A tyrosine borne on a helix is the landmark of this site on the target, a bacterial nucleotidyltransferase domain-containing protein. The binder is a 67-residue miniprotein. All structures are computed, and each effect reflects how a predicted interface is rated, not a measurement.

Target sequence: MDADAYQAFTTELTRRADADGRFRGLVALGSMAARDYLPDAFSDHDFFAIAWPGHAETLRQERAWLPRAEDIALAFRETAHGLKVVYRDGHLLEFAVFDLEELAYARVNRCRVLLDRGGVADRMDERARDTAAELQRTAPDDASLFGQWLTQVLVGLGRHTRGEVLSGRARLEEAVRLFCVLLARHVPAAEASLLDGLDALRRVERVYPGTGGELARALEGDSPGLARTLLRLAERELSHVAAFPRDGVAAVSARLAPPRRQPPPVRPARRRAPRRRPARARCAR

Starting binder: SILHYSEEEIRRRARELADAVKRSGTELKLSDEELFALTYRLVAEDGSGNQERLLSAVLAANARAAR

Here is the predicted structure of the unmutated complex.
Amino acid sequence: MDADAYQAFTTELTRRADADGRFRGLVALGSMAARDYLPDAFSDHDFFAIAWPGHAETLRQERAWLPRAEDIALAFRETAHGLKVVYRDGHLLEFAVFDLEELAYARVNRCRVLLDRGGVADRMDERARDTAAELQRTAPDDASLFGQWLTQVLVGLGRHTRGEVLSGRARLEEAVRLFCVLLARHVPAAEASLLDGLDALRRVERVYPGTGGELARALEGDSPGLARTLLRLAERELSHVAAFPRDGVAAVSARLAPPRRQPPPVRPARRRAPRRRPARARCAR
Amino acid sequence: SILHYSEEEIRRRARELADAVKRSGTELKLSDEELFALTYRLVAEDGSGNQERLLSAVLAANARAAR
């Protein structure tokens, strides 16, 4: 969906909500909340539809109020309040329907109110403040984050070594997430406001182009390489933190063999004739 | 996903349900953790926002835990 079609969809969604007396409001979330957002081919629409009392479940069960409802290829309830829609052209909606009371259960960070028939803007501001305070109060301490991070590395390596490559990789990717939480907490960055308090992996490569770029490259490699990169980056970026588990990191690092240089899997080798003789060199394979 | 549920709000609602069970004269058999997990599921998966429906579901689960 190009930028003009993206904005036209937002405008039509807002118009449909405004024409329907069951809607109390409409709220753009995530990237959609930014006024100067430049969508790409994979940009989705993220929103809350706010209903008057007694109307939320009806709106969750219907599709006709959505723009292009005849072009829906997939629609389902992800949760009691949340839905996903995929159109025939591959465009994604991620949304929820709430009434004002149900919004007490929703975590909110960045939002922009598109329609307000009473109290929606104030309720969303309240939810954003409450979410920020909740995240601050429930944040694990550094010792817990480092302990979980390091034990995920160790478990991931053990599973990989036993041939449980899928489970091992999942553990190592959780260790990446925990590292990014620690990175955001302890390593300042000029664009730190672009990080997402509800998803530690979002935009890490932009905010930390060096460390994030090294992680992104390691994620394209094998699991032992990812584990070695995580340990090296944690030492470099986080070893100044009081809770950094030096003895634990040393113990886990000692269990990792350094990568050795290996020949390509199909190969061989090769060989060569001496210069003075037309000895037959064999074709390399 | 754009939707993240507030665990603090669900925990607060779980405490309200625990108090309601006690006011009904029933001994609460569910642990704090079990009640939180049940309340989370009722809110996030089943859409139970009504106090009476939530309490009914909790009483049923509490009765099963007592058996």
């Amino acid at each position: 969906m190009d930028a003009d079609a993206y904005q036209a969809f937002t405008t039509e969604l807002t118009r449909r909500a405004d024409a329907d007396g069951r809607f109390r409001g409409l709220v753009a979330l995530g990237s959609m909340a930014a006024r100067d957002y430049l969508p790409d081919a994979f940009s989705d629409h993220d929103f809350f539809a706010i209903a008057w009392p007694g109307h939320a479940e009806t709106l969750r069960q219907e599709r006709a109020w959505l723009p292009r409802a005849e072009d829906i290829a997939l629609a389902f309830r992800e949760t009691a309040h949340g839905l996903k829609v995929v159109y025939r052209d591959g465009h994604l909606l991620e949304f929820a329907v709430f009434d004002l009371e149900e919004l007490a259960y929703a975590r909110v960070n960045r939002c922009r109110v598109l329609l307000d028939r009473g109290g929606v803007a104030d309720r969303m501001d309240e939810r954003a403040r409450d979410t920020a305070a909740e995240l601050q109060r429930t944040a694990p301490d550094d010792a817990s984050l480092f302990g979980q991070w390091l034990t995920q590395v160790l478990v991931g390596l053990g599973r990989h070594t036993r041939g449980e490559v899928l489970s091992g990789r999942a553990r190592l990717e959780e260790a990446v997430r925990l590292f990014c939480v620690l990175l955001a907490r302890h390593v300042p960055a000029a664009e730190a406001s672009l990080l997402d308090g509800l998803d530690a992996l979002r935009r890490v490569e932009r905010v930390y182009p060096g460390t994030g770029g090294e992680l992104a490259r390691a994620l394209e490699g094998d699991s032992p390489g990812l584990a070695r990169t995580l340990l090296r980056l944690a030492e470099r970026e986080l070893s100044h933190v009081a809770a950094f588990p030096r003895d634990g990191v040393a113990a886990v690092s000692a269990r990792l063999a350094p990568p050795r240089r290996q020949p390509p899997p199909v190969r061989p080798a090769r060989r060569r004739a001496p210069r003075r003789r037309p000895a037959r060199a064999r074709c390399a394979r | 996903s754009i939707l993240h549920y507030s665990e603090e709000e669900i925990r607060r609602r779980a405490r309200e349900l625990a108090d309601a069970v006690k006011r009904s004269g029933t001994e609460l058999k569910l642990s704090d953790e079990e009640l939180f997990a049940l309340t989370y599921r009722l809110v996030a998966e089943d859409g139970s926002g009504n106090q009476e429906r939530l309490l009914s579901a909790v009483l049923a689960a509490n009765a099963r835990a007592a058996r």

Changes are made to the binder, and each variant is compared with the current lead, initially the starting design.

## Variant 1: position 2

The change p.Ile2Val shortens a loop residue that packs against target Leu29, Asp46, Phe48, Glu94 and Phe95. Predicted affinity is essentially unchanged, and the lead stays. Valine loses Phe48 but keeps the rest, including a backbone hydrogen bond to Glu94, so the extra carbon appears dispensable.

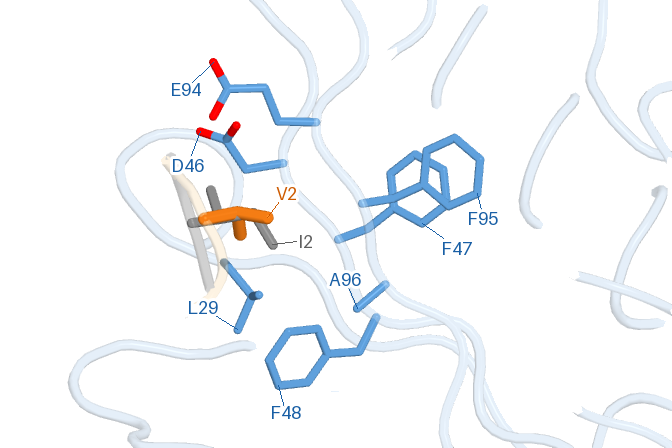
Binder p.Ile2Val near target Asp46, Phe48 and Glu94, with the old side chain gray, the new one orange and target residues blue. In every panel, a dashed line is a polar contact in that particular model; only those that persist from model to model count as bonds in the text.

## Variant 2: positions 1, 2 and 9

In p.Ser1Tyr+p.Ile2His+p.Glu9Gln, the original serine hydrogen-bonds to target Glu78 and Glu94, the isoleucine packs as above, and the helix 1 glutamate touches target Ala104 and Tyr105. The result is a predicted loss. The binder cannot be placed reliably, and no single change can be blamed.

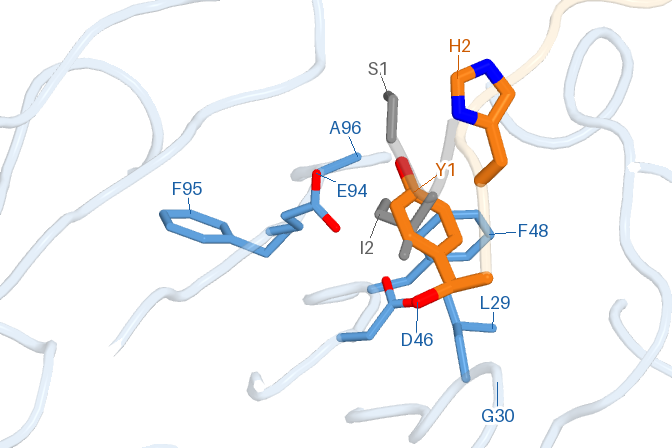
Binder p.Ser1Tyr+p.Ile2His near target Asp46, Phe48 and Glu94.

## Variant 3: position 5

The change p.Tyr5Phe removes the hydroxyl from a loop residue that hydrogen-bonds to target Thr79 and His81 and packs against both and Tyr105. Predicted affinity falls sharply. No dependable pose emerges, suggesting that the hydroxyl's bonds anchor the loop in a way the ring alone cannot.

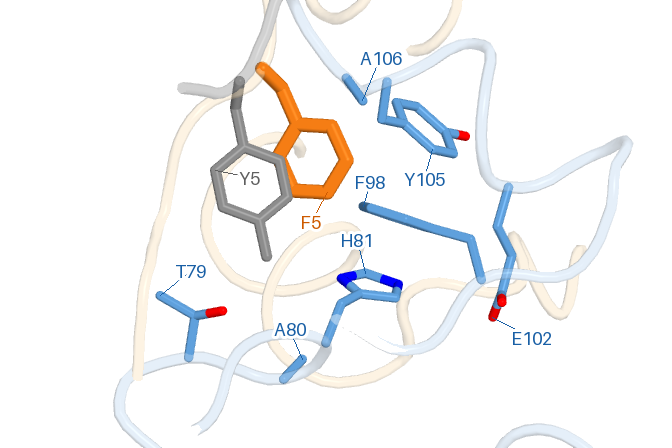
Binder p.Tyr5Phe, overlaid on the earlier pose, near target Thr79, His81 and Tyr105.

## Variant 4: position 2

With p.Ile2Glu, an acid replaces the side chain lying against target Leu29, Phe48 and Phe95. The predicted effect is neutral, and the lead stands. The packing disappears, the new charge sits near target Glu78, and binder Ser1 switches its hydrogen bond from Glu78 to Asp46. Isoleucine's packing apparently contributes little here.

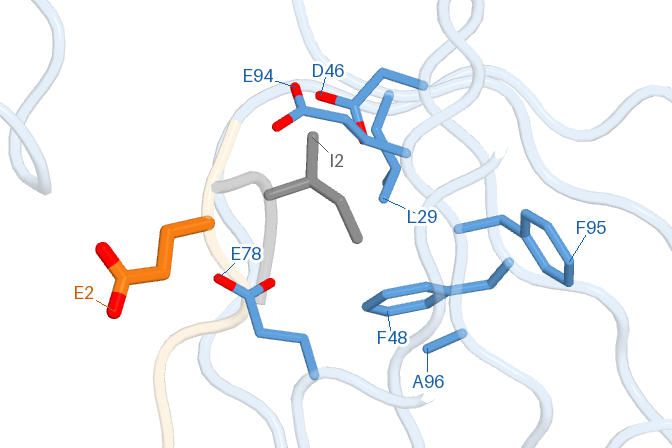
Binder p.Ile2Glu near target Asp46, Phe48 and Glu78.

## Variant 5: positions 6 and 8

The pair p.Ser6Arg+p.Glu8Arg alters the entry to helix 1. Binder Ser6 hydrogen-bonds to target Glu134 and the Tyr105 backbone, while Glu8 lies against Glu134 and Thr138 and forms a salt bridge with Arg137. A large predicted loss follows, with no trustworthy pose. Crowding at position 6 or repulsion from Arg137 could each be responsible.

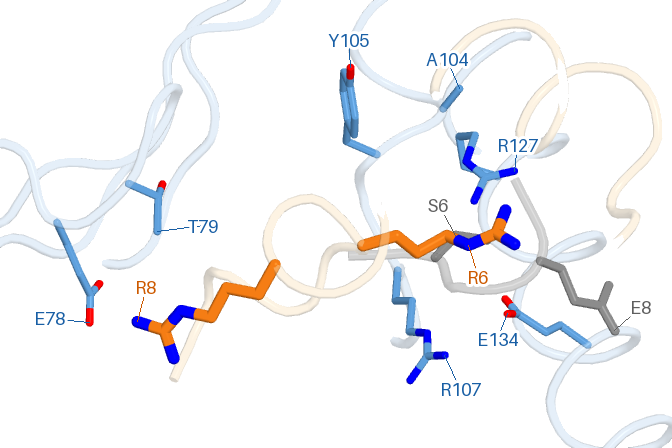
Binder p.Ser6Arg+p.Glu8Arg near target Tyr105, Arg107 and Glu134.

## Variant 6: position 44

The change p.Ala44Val enlarges a helix 2 residue whose backbone bonds to that of target Ala80. Predicted affinity rises, making this the current lead. Valine keeps the bond and adds packing on target Thr79, while binder Leu3 reaches target Ala96. The branched side chain probably fills space that alanine leaves open.

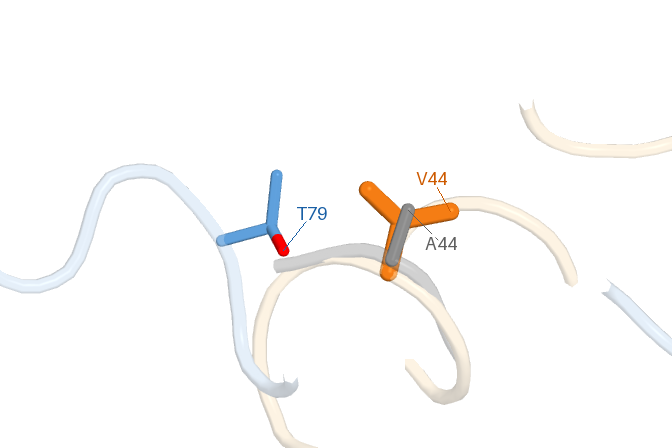
Binder p.Ala44Val beside target Thr79.

## Variant 7: positions 2 and 3

In p.Ile2Val+p.Leu3Val, binder Ile2 has its starting contacts, and Leu3 packs on target Phe48, His81, Ala96 and Phe98. The pair is predicted to improve binding and is carried forward. Val3 retains only Phe98, while Val2 shifts toward target Gly82 and Lys84 and bonds through its backbone to Glu78. Smaller residues may let the loop settle against the strands. The earlier neutrality of p.Ile2Val points toward Val3, which is never tested alone.

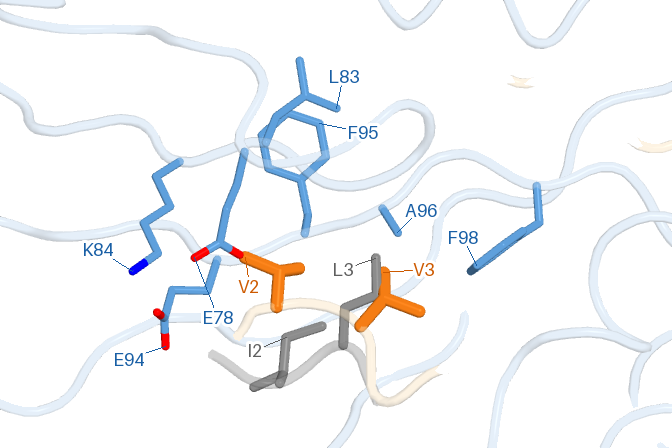
Binder p.Ile2Val+p.Leu3Val near target Glu78, Lys84 and Phe98.

## Variant 8: position 4

The change p.His4Lys replaces a loop residue that touches target Leu198 and pairs backbone to backbone with Arg107. Predicted affinity holds steady, so histidine remains. Lysine keeps both interactions, consistent with a position that works mainly through its backbone.

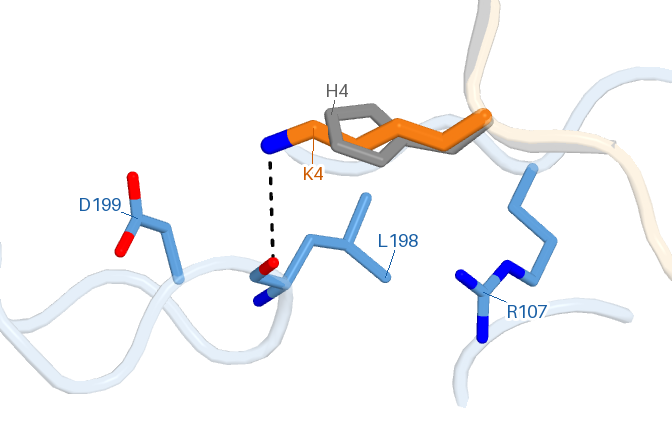
Binder p.His4Lys near target Arg107 and Leu198.

## Variant 9: positions 1 and 3

In p.Ser1Val+p.Val3Phe, the outgoing serine grazes target Glu78 and the outgoing valine rests on Phe98. Predicted affinity falls. Val1 makes a backbone bond to target Glu94, and Phe3 adds packing on Phe48, Ala96 and Ala106, but binder Tyr5 loses its backbone bond to target Arg107. The ring may displace the loop, although the two changes are not separated.

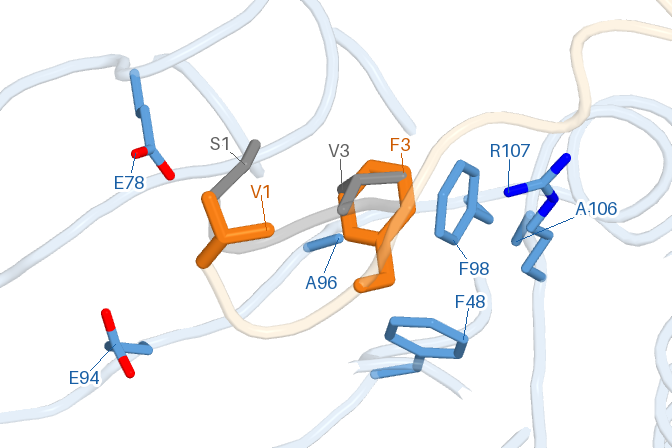
Binder p.Ser1Val+p.Val3Phe near target Phe48, Glu94 and Phe98.

## Variant 10: position 48

The change p.Ser48Ile affects a loop residue with no consistent target contact. It brings a predicted gain and joins the current lead. Isoleucine only brushes target Ala80, but binder Val43 gains a backbone bond to that residue, and Val2 moves from target Gly82 and Lys84 toward Phe48. The benefit may be indirect, as the new side chain's contact explains little.

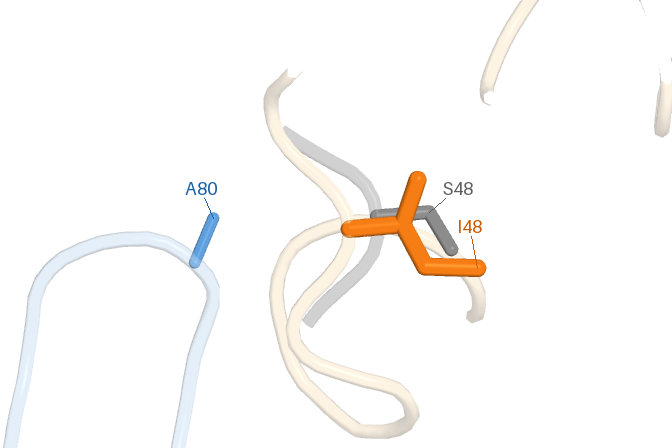
Binder p.Ser48Ile beside target Ala80, with the old binder overlaid on the new pose.

## Variant 11: positions 2 and 3

The pair p.Val2Asp+p.Val3Phe replaces valines that touch target Asp46, Phe48, Glu94 and Phe95 (position 2) and Phe98 and Ala106 (position 3). It is predicted to impair binding. Asp2 lies against the like-charged Asp46, and Phe3 again packs more widely. Repulsion is possible, but the tolerance of Glu2 and the recurrence of Phe3 cast suspicion on the ring too.

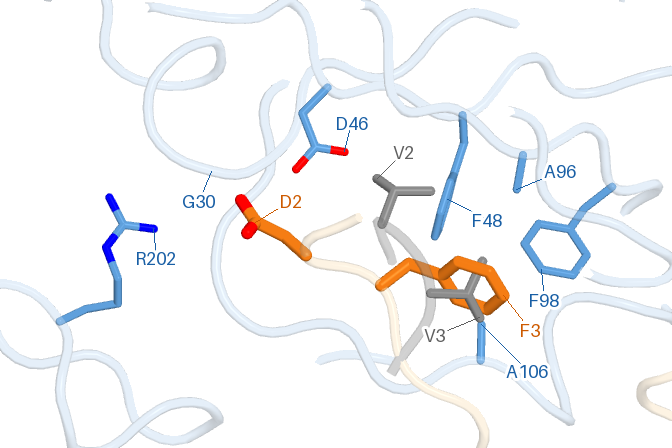
Binder p.Val2Asp+p.Val3Phe near target Asp46, Phe48 and Phe98.

## Variant 12: positions 2, 8 and 49

In p.Val2Leu+p.Glu8Pro+p.Gly49Arg, binder Val2 packs as just described, Glu8 engages target Glu134 and Arg137, and Gly49 skims Ala80. Predicted affinity falls steeply. Arg49 forms salt bridges with target Asp99 and Glu101, but Leu2 makes only glancing contact, Pro8 loses the Arg137 bridge, and Tyr5 loses its Arg107 bond. Proline also cannot donate the backbone hydrogen bond to Glu134. Any of these losses may contribute.

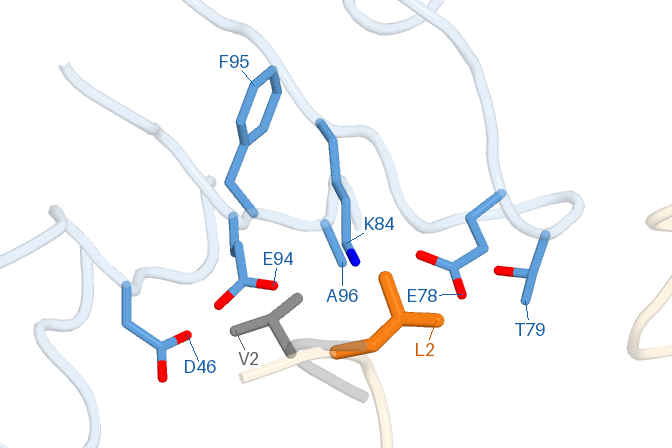
Binder p.Val2Leu near target Glu78, Lys84 and Glu94.

## Variant 13: positions 4, 7 and 9

In p.His4Lys+p.Glu7Lys+p.Glu9Ile, binder His4 contacts target Arg107 and Leu198, Glu7 lightly touches Glu134, and Glu9 packs on Ala104 and Tyr105. Predicted affinity rises, and all three changes enter the current lead. Lys4 keeps the backbone pairing, Lys7 stays peripheral, Ile9 rests on Tyr105, and Val2 returns to target Gly82 and Lys84. A nonpolar partner for the tyrosine and less negative charge near Glu134 are plausible causes, though neither is isolated.

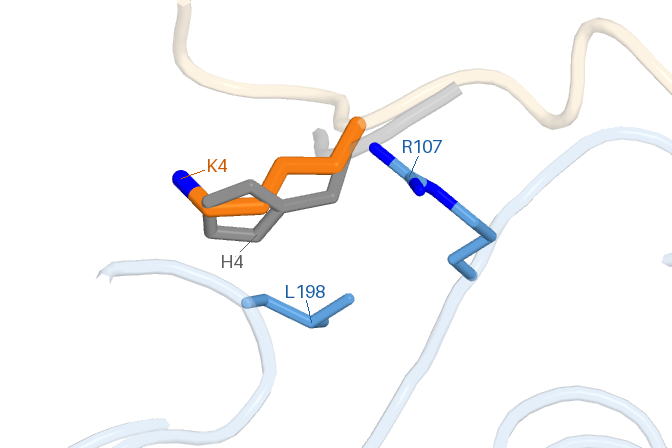
Binder p.His4Lys near target Arg107 and Leu198.

## Variant 14: position 9

The change p.Ile9Tyr swaps the helix 1 residue resting on target Tyr105 for an aromatic one. The outcome is a predicted loss, so isoleucine stays. Tyrosine touches both Ala104 and Tyr105, so the contacts do not explain the decline; the larger ring may fit less well.

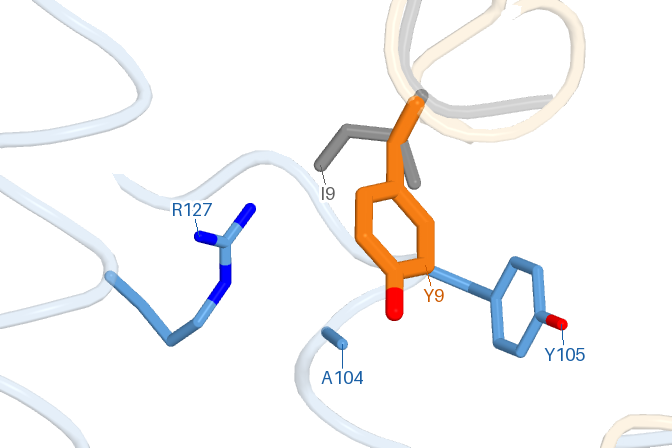
Binder p.Ile9Tyr near target Ala104, Tyr105 and Arg127.

## Variant 15: positions 2, 3 and 5

The set p.Val2Met+p.Val3Ile+p.Tyr5Phe alters binder residues lying against the target's strands (Val2), Phe98 (Val3), and Thr79, His81 and Tyr105 (Tyr5). The predicted loss is large. Met2 scarcely reaches target Glu78, Ile3 shifts to His81 and Ala96, and Phe5 packs without tyrosine's hydrogen bonds. Binder Val44 also leaves Thr79 and Ala80. Given variant 3, the missing hydroxyl is a likely contributor.

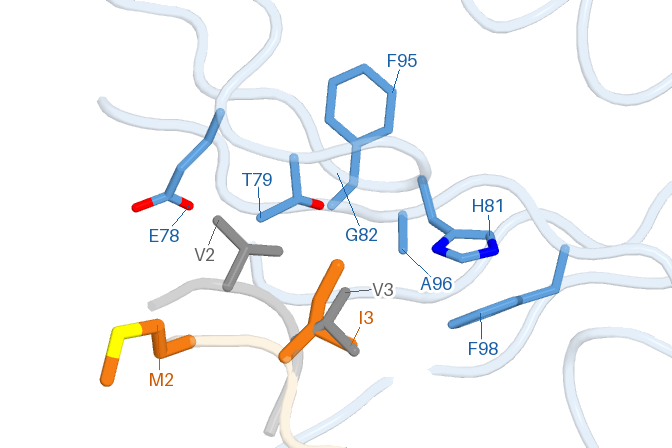
Binder p.Val2Met+p.Val3Ile near target Glu78, His81 and Ala96.

## Final design and site preferences

The best design is variant 13, p.Ile2Val+p.Leu3Val+p.His4Lys+p.Glu7Lys+p.Glu9Ile+p.Ala44Val+p.Ser48Ile, with a confidently modelled interface and a large predicted gain over the start.

Final binder: SVVKYSKEIIRRRARELADAVKRSGTELKLSDEELFALTYRLVVEDGIGNQERLLSAVLAANARAAR

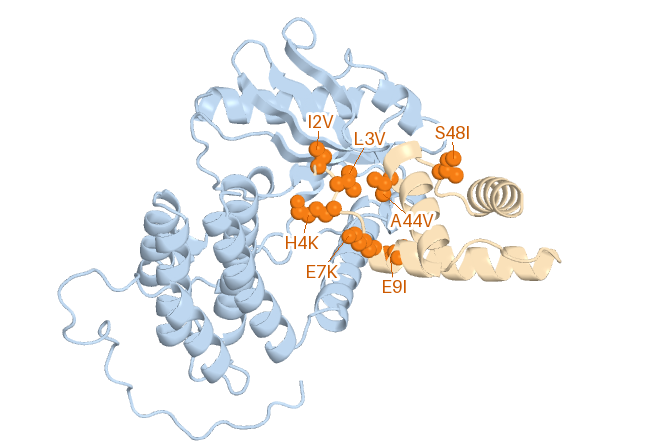
The final complex, with the target pale blue, the binder pale orange and side chains differing from the start as orange spheres.

The predictions favor tyrosine at binder position 5, hydrogen-bonded to target Thr79 and His81. Target Tyr105 is enclosed by binder Tyr5, Ile9, Ile10 and Val43, with hydrogen bonds from Ser6, Arg13 and Gly49. Valine suits position 44 against target Thr79, and isoleucine is preferred to serine at 48 and to tyrosine at 9. Compact valines suit positions 2 and 3 together, although position 2 also accepts glutamate in the starting design. Position 4 takes histidine or lysine, its backbone pairing with target Arg107.

The predictions argue most clearly against removing the Tyr5 hydroxyl. On evidence from combined changes only, they also disfavor phenylalanine at position 3 and replacing Ser6 or Glu8, which engage target Glu134 and Arg137. Added contacts alone do not ensure a predicted gain.